The target is a lipocalin-like domain-containing protein from Chryseobacterium. Its site spans several strands and the helices and loops beside them, a surface rich in tyrosine, threonine and aliphatic side chains.

Target sequence: MKKLLFTVFTVLSFIGCSNHDDENTQTTSNPVTTQYFHPPTWIQGKWQKDGTSLYKFTNDDFYTIAGSIETSYKSILQQGASLGATSSVPETISETVYEFTIKSGSTNAEYKFKKINSTKIEWVNYPYASTVGAFYLTKQ

The binder is a nanobody of 114 residues, which starts as: QVQLVETGGGLVQPGGSLRLSCTASGFSVDKYPMTWYRQAPGKQRELVAVIQPIDGVKNYTDSVRGRFTISRDNTKNMVYLQMNSLKPEDTAVYYCNVYGGISWGQGTQVTVSS

Predicted complex (target, then binder):
């Protein structure tokens, strides 16, 4: 089965490109309508390790969870774009793999997940994996 | 291998300030969310602050918001916790960790006492 590479980029085109203006053409002028995340259905939901929630995926968003704090990356990237930041989230999506890199300024944060079964995934690039072995998350 | 070493704790009077440092090795602190936790005697370890890989994205538990500041230095691979307006309730062992980390260092003791 060939791995389908699915890359999603912020649209940088000036639709309806008029001869207007003198704005910096390297700056995105599109409204905050860019969809950065396309999580496959199998990863959508809330994922935990030993009763501790760590990640949540929706059809268009990625969250990190620390205690009661949920951080929406869709919201962060949209807010940055409305302030002129250029961001992208290249994704690799398949039936068993979801990988993405959050690129914003000098930031290059990689996340790699692999489907084990319908209620279990592996966080492949967990920082301690080389020491303690594979890190698994279970669906809440 | 992944290692996190906390320093900068000490004894300070109420209203004082301390800056904690976390030296990381085995991974880059700008690639993962980084956290500070604390554990007071007889209490469970609790989240204090989190910093995301994206610049300027930070959050805090309510009891420290406005008094503590988390930051990182990517060139030194370090994370900091600036603690201002310290209260006796802030007395605890403070730990840094990478997001999802299940191994803890020795931590650094902060004692706020007159």
């Amino acid at each position: 089965m060939k791995k389908l590479l699915f890359t999603v980029f912020t649209v940088l085109s000036f639709i309806g490109c008029s001869n207007h203006d003198d704005e910096n053409t390297q700056t995105t002028s599109n409204p905050v309508t860019t969809q950065y995340f396309h999580p496959p259905t199998w990863i959508q939901g809330k994922w935990q390790k030993d009763g501790t929630s760590l990640y949540k995926f929706t059809n268009d968003d990625f969250y990190t969870i620390a205690g009661s704090i949920e951080t929406s990356y869709k919201s962060i990237l949209q807010q940055g774009a409305s302030l002129g930041a250029t961001s992208s989230v290249p994704e690799t999506i398949s039936e068993t793999v979801y990988e993405f890199t959050i690129k914003s300024g000098s930031t290059n944060a990689e996340y790699k997940f692999k489907k084990i079964n319908s209620t279990k995934i592996e966080w492949v690039n967990y920082p301690y994996a080389s020491t303690v072995g594979a890190f698994y998350l279970t669906k809440q | 291998q992944v290692q996190l070493v906390e320093t900068g704790g000490g004894l300070v009077q109420p209203g004082g300030s301390l800056r904690l440092s976390c030296t990381a090795s085995g991974f880059s602190v700008d690639k993962y969310p980084m956290t500070w936790y604390r554990q007071a005697p007889g209490k469970q370890r609790e989240l204090v602050a989190v910093i995301q890989p994206i610049d300027g994205v930070k959050n805090y538990t309510d009891s420290v918001r406005g008094r503590f500041t988390i930051s990182r230095d990517n060139t030194k691979n370090m994370v900091y916790l600036q603690m201002n307006s310290l209260k006796p309730e802030d007395t605890a062992v403070y730990y840094c960790n990478v997001y999802g980390g299940i191994s803890w260092g020795q931590g650094t003791q902060v004692t706020v006492s007159s």

Numbering is sequential along each chain and follows no antibody scheme. All structures and outcomes here are computed predictions, plausible but untested by experiment. Each trial alters the binder and is compared with the parent sequence, the best design up to that point.

The first trial puts tyrosine in place of Gly101 in CDR3, and the variant is predicted to bind far less tightly than the parent sequence. The glycine only grazes target Tyr126 and Tyr128. With tyrosine the nanobody cannot be placed reliably, so no contacts explain the loss.

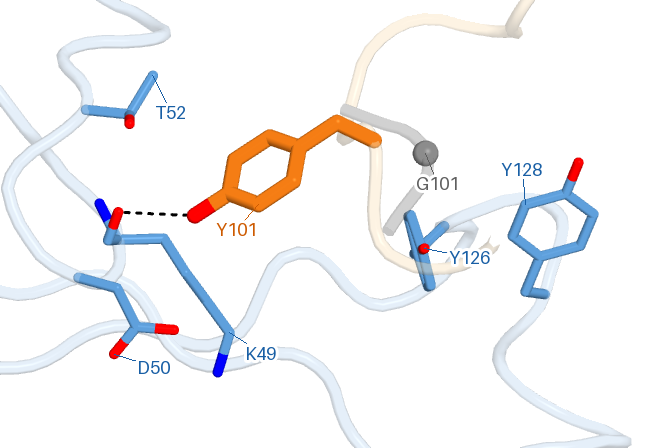
Tyrosine in place of Gly101, with the old residue gray, the new one orange, and target residues, including Tyr126 and Tyr128, blue. Here and below, any dashes link polar atoms that lie close in one sampled model; the text goes by what most predictions agree on, which may be fewer bonds.

With glutamate in place of Pro53 and phenylalanine in place of Asp55 in CDR2, plus tyrosine in place of Gly101, predicted affinity rises greatly. Glu53 exchanges proline's backbone hydrogen bond to target Thr107 for bonds to target Tyr73 and Tyr111, whose hydroxyls suit a carboxylate. Where aspartate made little contact, Phe55 lies against a largely nonpolar target patch of Ile76, Leu77, Gly80, Ala85 and Ser104. Tyr101 meets target Tyr128, although CDR3 loses two hydrogen bonds. Since that tyrosine fared badly alone, the CDR2 pair probably supplies the gain or allows the ring to fit. All three substitutions are carried forward.

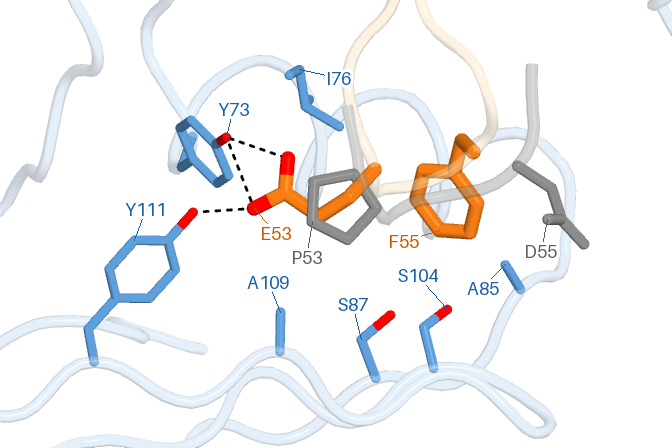
Phenylalanine in place of Asp55 and glutamate in place of Pro53, with target Tyr73, Ile76, Ala85 and Tyr111.

Phenylalanine in place of Tyr99 in CDR3 seems to help predicted binding. Removing the hydroxyl forfeits hydrogen bonds to the backbone of target Leu54 and Ile65, but the ring stays against target Leu54, Tyr55 and Thr64 and now reaches Trp123. Its backbone bonds to target Tyr128, and binder Phe27 and Tyr37 also gain contacts. The hydroxyl's bonds may not have repaid the cost of removing it from water. Phe99 joins the parent sequence.

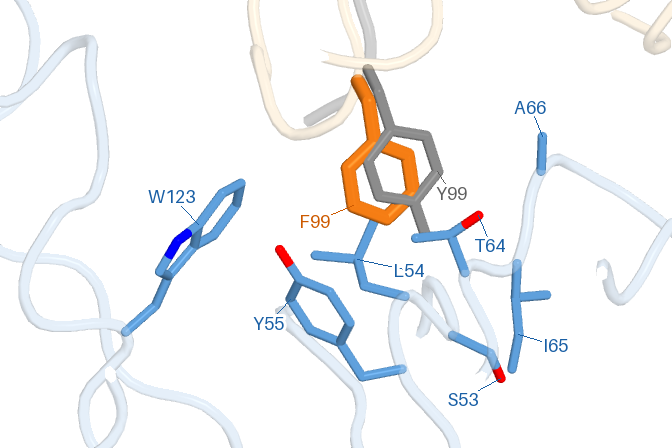
Phenylalanine in place of Tyr99, with target Leu54, Tyr55, Thr64 and Trp123.

The next trial combines glutamine in place of Tyr32 in CDR1, asparagine in place of Gln52 and alanine in place of Val57 in CDR2, and proline in place of Ile102 in CDR3. The modelled complex is tighter than that of the parent sequence. The shorter Asn52 gives up a hydrogen bond to target Thr64, keeps one to Tyr73 and adds contact with Ile76, which binder Ala57 still touches. Pro102 rests on target Val132, where isoleucine made only glancing contacts nearby. Gln32 retains target Pro127 but sheds the tyrosine's other contacts, including its hydrogen bonds. No substitution can be credited separately, and all four are kept.

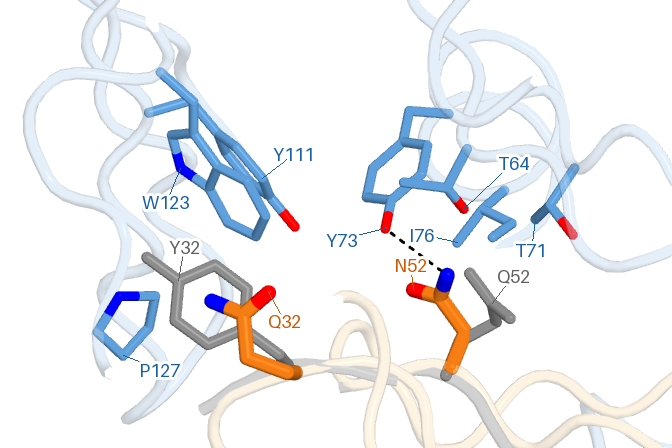
Glutamine in place of Tyr32 and asparagine in place of Gln52, with target Thr64, Tyr73, Ile76 and Pro127.

With tryptophan in place of Phe55, affinity is expected to stay about the same. The indole covers the same target patch and adds a hydrogen bond to target Ser104. That bond brings no evident benefit, perhaps because nonpolar contact matters more here, and phenylalanine stays.

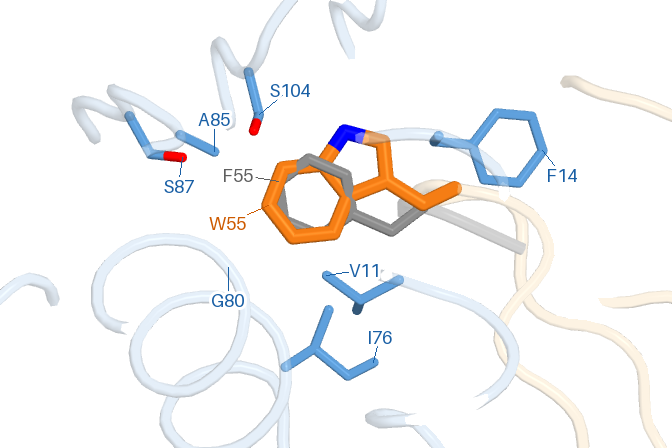
Tryptophan in place of Phe55, with target Ile76, Gly80, Ala85 and Ser104.

Leucine in place of Asn52 appears to hurt modelled binding. Leucine touches target Thr71 and Tyr73, but loses asparagine's hydrogen bond to Tyr73 and its contact with Ile76. Binder Pro33, Val50 and Pro102 also lose contacts. The two side chains are close in size, which suggests that the polar amide matters.

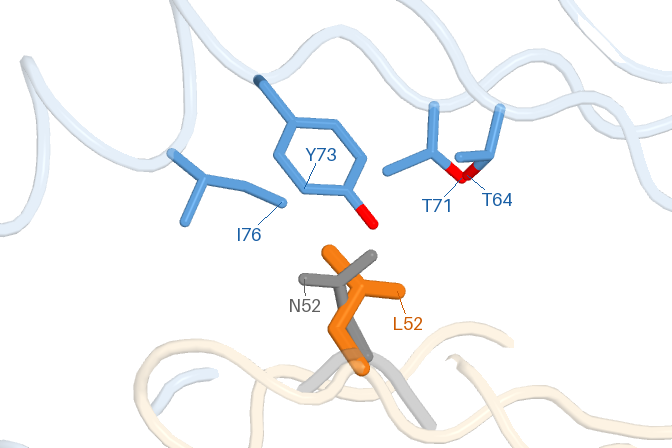
Leucine in place of Asn52, with target Thr64, Thr71, Tyr73 and Ile76.

A CDR3 variant with asparagine in place of Phe99, leucine in place of Tyr101 and phenylalanine in place of Pro102 is predicted to bind about as tightly as the parent sequence. Asn99 replaces the ring's packing with hydrogen bonds to target Tyr55 and Tyr128, and Leu101 still meets the latter. Phe102 leaves target Val132 for Lys49, Thr52, Leu54 and Phe135. The ring gained may offset the ring lost, and the parent sequence stands.

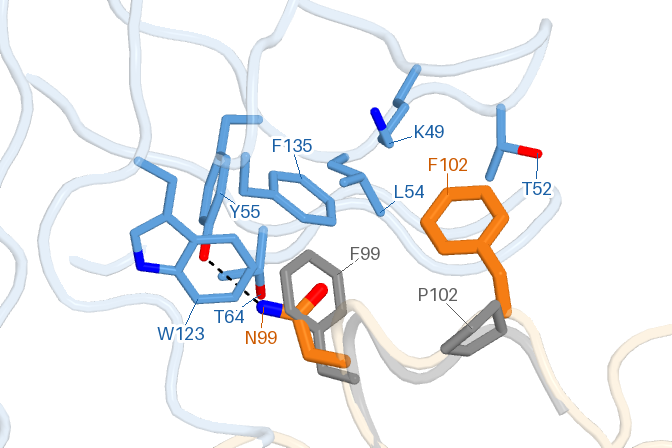
Asparagine in place of Phe99 and phenylalanine in place of Pro102, with target Lys49, Leu54, Tyr55 and Phe135.

Given methionine in place of Lys58 in CDR2, computed affinity hardly moves. Lysine merely brushes target Phe9 and methionine finds no lasting partner, so the charge probably contributes little. The substitution is not kept.

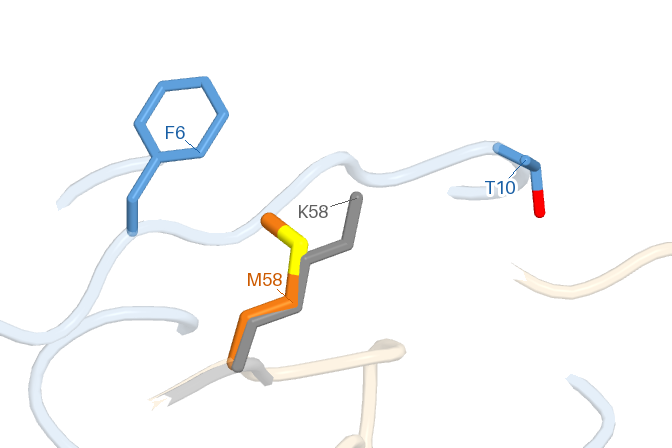
Methionine in place of Lys58, with target Phe6 and Thr10.

Lysine in place of Glu53, glycine in place of Phe99 and phenylalanine in place of Tyr101 together seem to hurt predicted binding severely. No dependable arrangement of the complex emerges, so any explanation rests on the old contacts. Lysine cannot accept hydrogen bonds from target Tyr73 and Tyr111 as glutamate can, and glycine has no side chain to lay against target Leu54 and Trp123. Either loss could contribute.

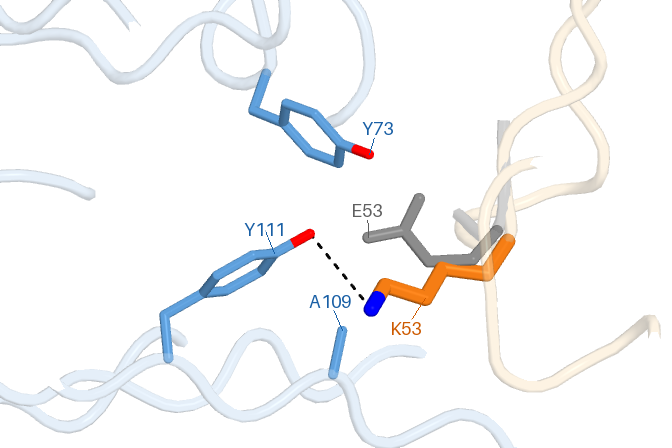
Lysine in place of Glu53, with target Tyr73, Ala109 and Tyr111.

Another trial puts glycine in place of Glu53, leucine in place of Ile54 and methionine in place of Gly100, and the complex is predicted to be far weaker. Again the binder's position is uncertain. In the parent sequence, Glu53 bonds to two target tyrosines, Ile54 fits against target Tyr73, Ile76 and Ile102, and the Gly100 backbone bonds to target Tyr126. Removing the carboxylate, moving a branch or crowding the CDR3 backbone could each disturb these contacts.

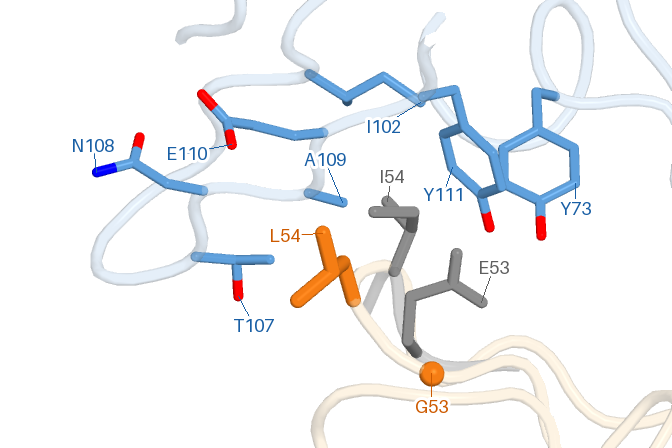
Leucine in place of Ile54 and glycine in place of Glu53, laid onto the earlier design's pose, with target Tyr73, Ile102 and Tyr111.

With aspartate in place of Gly56 in CDR2, predicted affinity stays roughly level. Neither residue holds a consistent contact with the target, so the new charge presumably faces water. Glycine is retained.

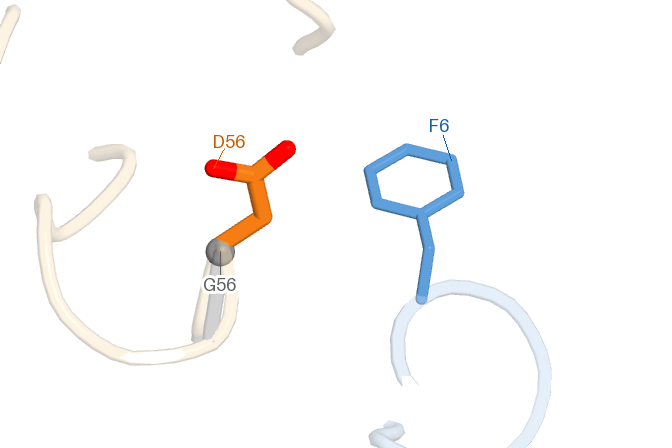
Aspartate in place of Gly56, with target Phe6.

Introducing tryptophan in place of Thr35 in CDR1, tyrosine in place of Asn52 and isoleucine in place of Pro102 appears to do great harm to modelled binding. Trp35 makes firmer contact with target Ala66 than threonine does, and Tyr52 bonds to target Thr71 instead of Tyr73. Binder Ile102 loses proline's contact with target Val132, while binder Gln32, Pro33 and Val50 lose contacts too. The larger rings may hold their neighbours away from the target, though the trial cannot separate the causes.

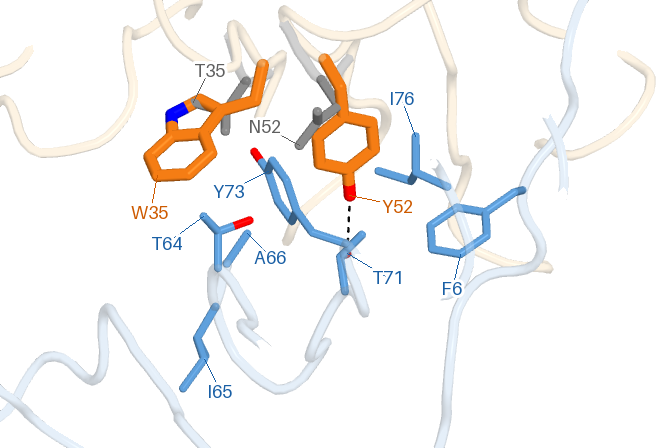
Tyrosine in place of Asn52 and tryptophan in place of Thr35, with target Ala66, Thr71, Tyr73 and Ile76.

A variant carrying arginine in place of each of Asn52, Lys58 and Tyr101, with proline in place of Ala57, is expected to bind far less tightly than the parent sequence. The nanobody shifts on the site. Arg52 bonds to target Thr64 instead of Tyr73, Pro57 meets target Thr71 instead of Ile76, and Arg58 has no stable partner. Arg101 loses the tyrosine's packing against target Tyr128 and Val132. Long, charged side chains may suit these aromatic and aliphatic surfaces poorly, but the proline could also be responsible.

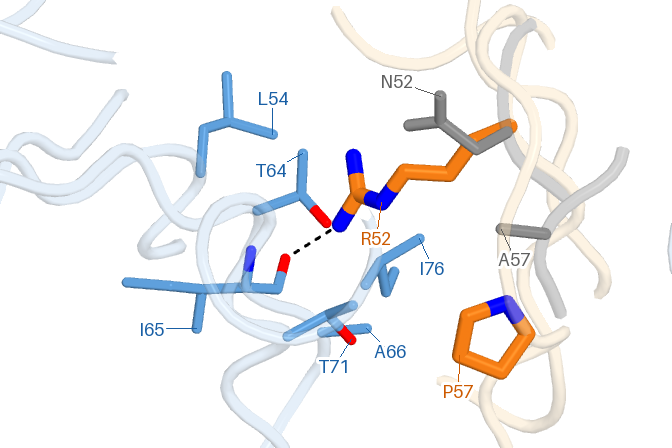
Arginine in place of Asn52 and proline in place of Ala57, with the old binder laid onto the new pose beside target Thr64, Thr71 and Ile76.

With methionine in place of Phe55, affinity is predicted to remain much as it is. Methionine keeps target Ile76 and Gly80 while giving up Leu77, Ala85 and Ser104, which suggests that covering part of this patch with a nonpolar side chain is sufficient. The parent sequence is unchanged.

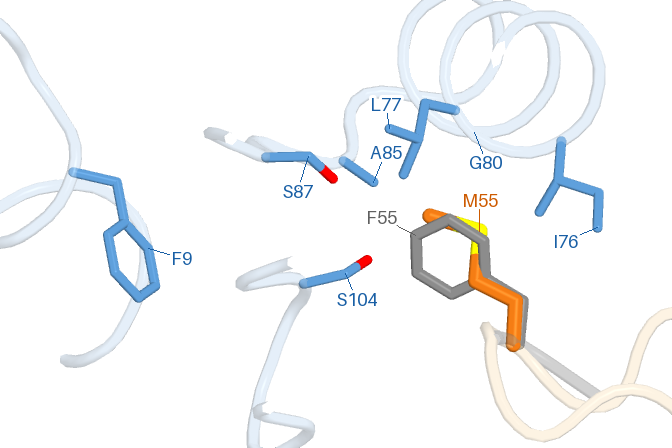
Methionine in place of Phe55, with target Ile76, Leu77, Gly80 and Ala85.

Serine in place of Asn59 in CDR2, with tyrosine in place of both Val98 and Phe99 in CDR3, seems to hurt computed binding. Ser59 still touches target Ile69, and Tyr98 adds target Pro127 to valine's contact with Tyr128. Tyr99 recovers its bonds to the target backbone but loses target Trp123, and binder Gln32, Val50 and Gly100 lose contacts. The result agrees with the earlier preference for Phe99, although this trial does not isolate it.

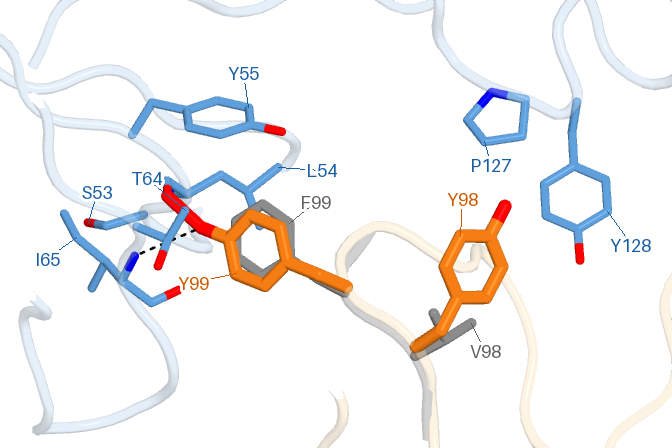
Tyrosine in place of both Phe99 and Val98, with target Leu54, Ile65, Pro127 and Tyr128.

The best design overall comes from the fourth trial and carries Gln32, Asn52, Glu53, Phe55, Ala57, Phe99, Tyr101 and Pro102. Its interface is modelled with confidence, and it is predicted to bind far more tightly than the starting nanobody.

Final sequence: QVQLVETGGGLVQPGGSLRLSCTASGFSVDKQPMTWYRQAPGKQRELVAVINEIFGAKNYTDSVRGRFTISRDNTKNMVYLQMNSLKPEDTAVYYCNVFGYPSWGQGTQVTVSS

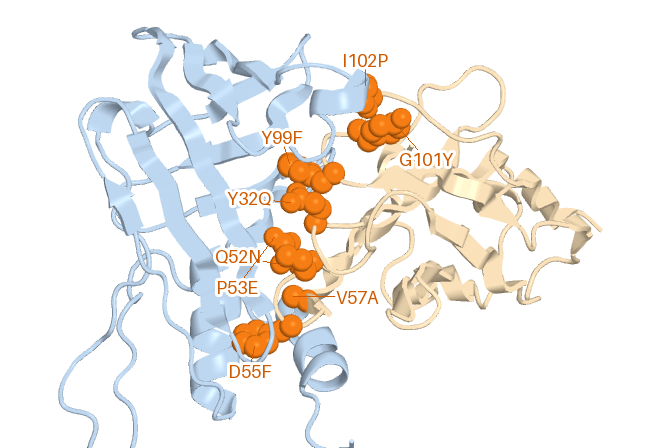
The whole final complex, with the target pale blue, the binder pale orange, and side chains that differ from the start as orange spheres.

The predictions favor a binder that holds this target chiefly through CDR2 and CDR3. In CDR2 they favor a short amide at position 52 and a carboxylate at 53, both bonding to target Tyr73 and the latter also to Tyr111. Nonpolar side chains at binder positions 54, 55 and 57 gather around target Ile76, with phenylalanine, tryptophan and methionine serving about equally at 55. In CDR3, phenylalanine is preferred to tyrosine at 99, though asparagine is tolerated alongside Leu101 and Phe102. Binder Gly100, Tyr101 and Pro102 engage target Tyr126, Tyr128 and Val132, while the substitutions tried alone at binder positions 56 and 58 make little difference.

The predictions disfavor leucine at binder position 52, and tyrosine at 101 without the accompanying CDR2 substitutions. Combinations that put a bulky residue at 52 or remove Glu53 fare very poorly. Extra hydrogen bonds alone are no assurance of higher predicted affinity, as the substitutions at binder positions 55 and 99 show.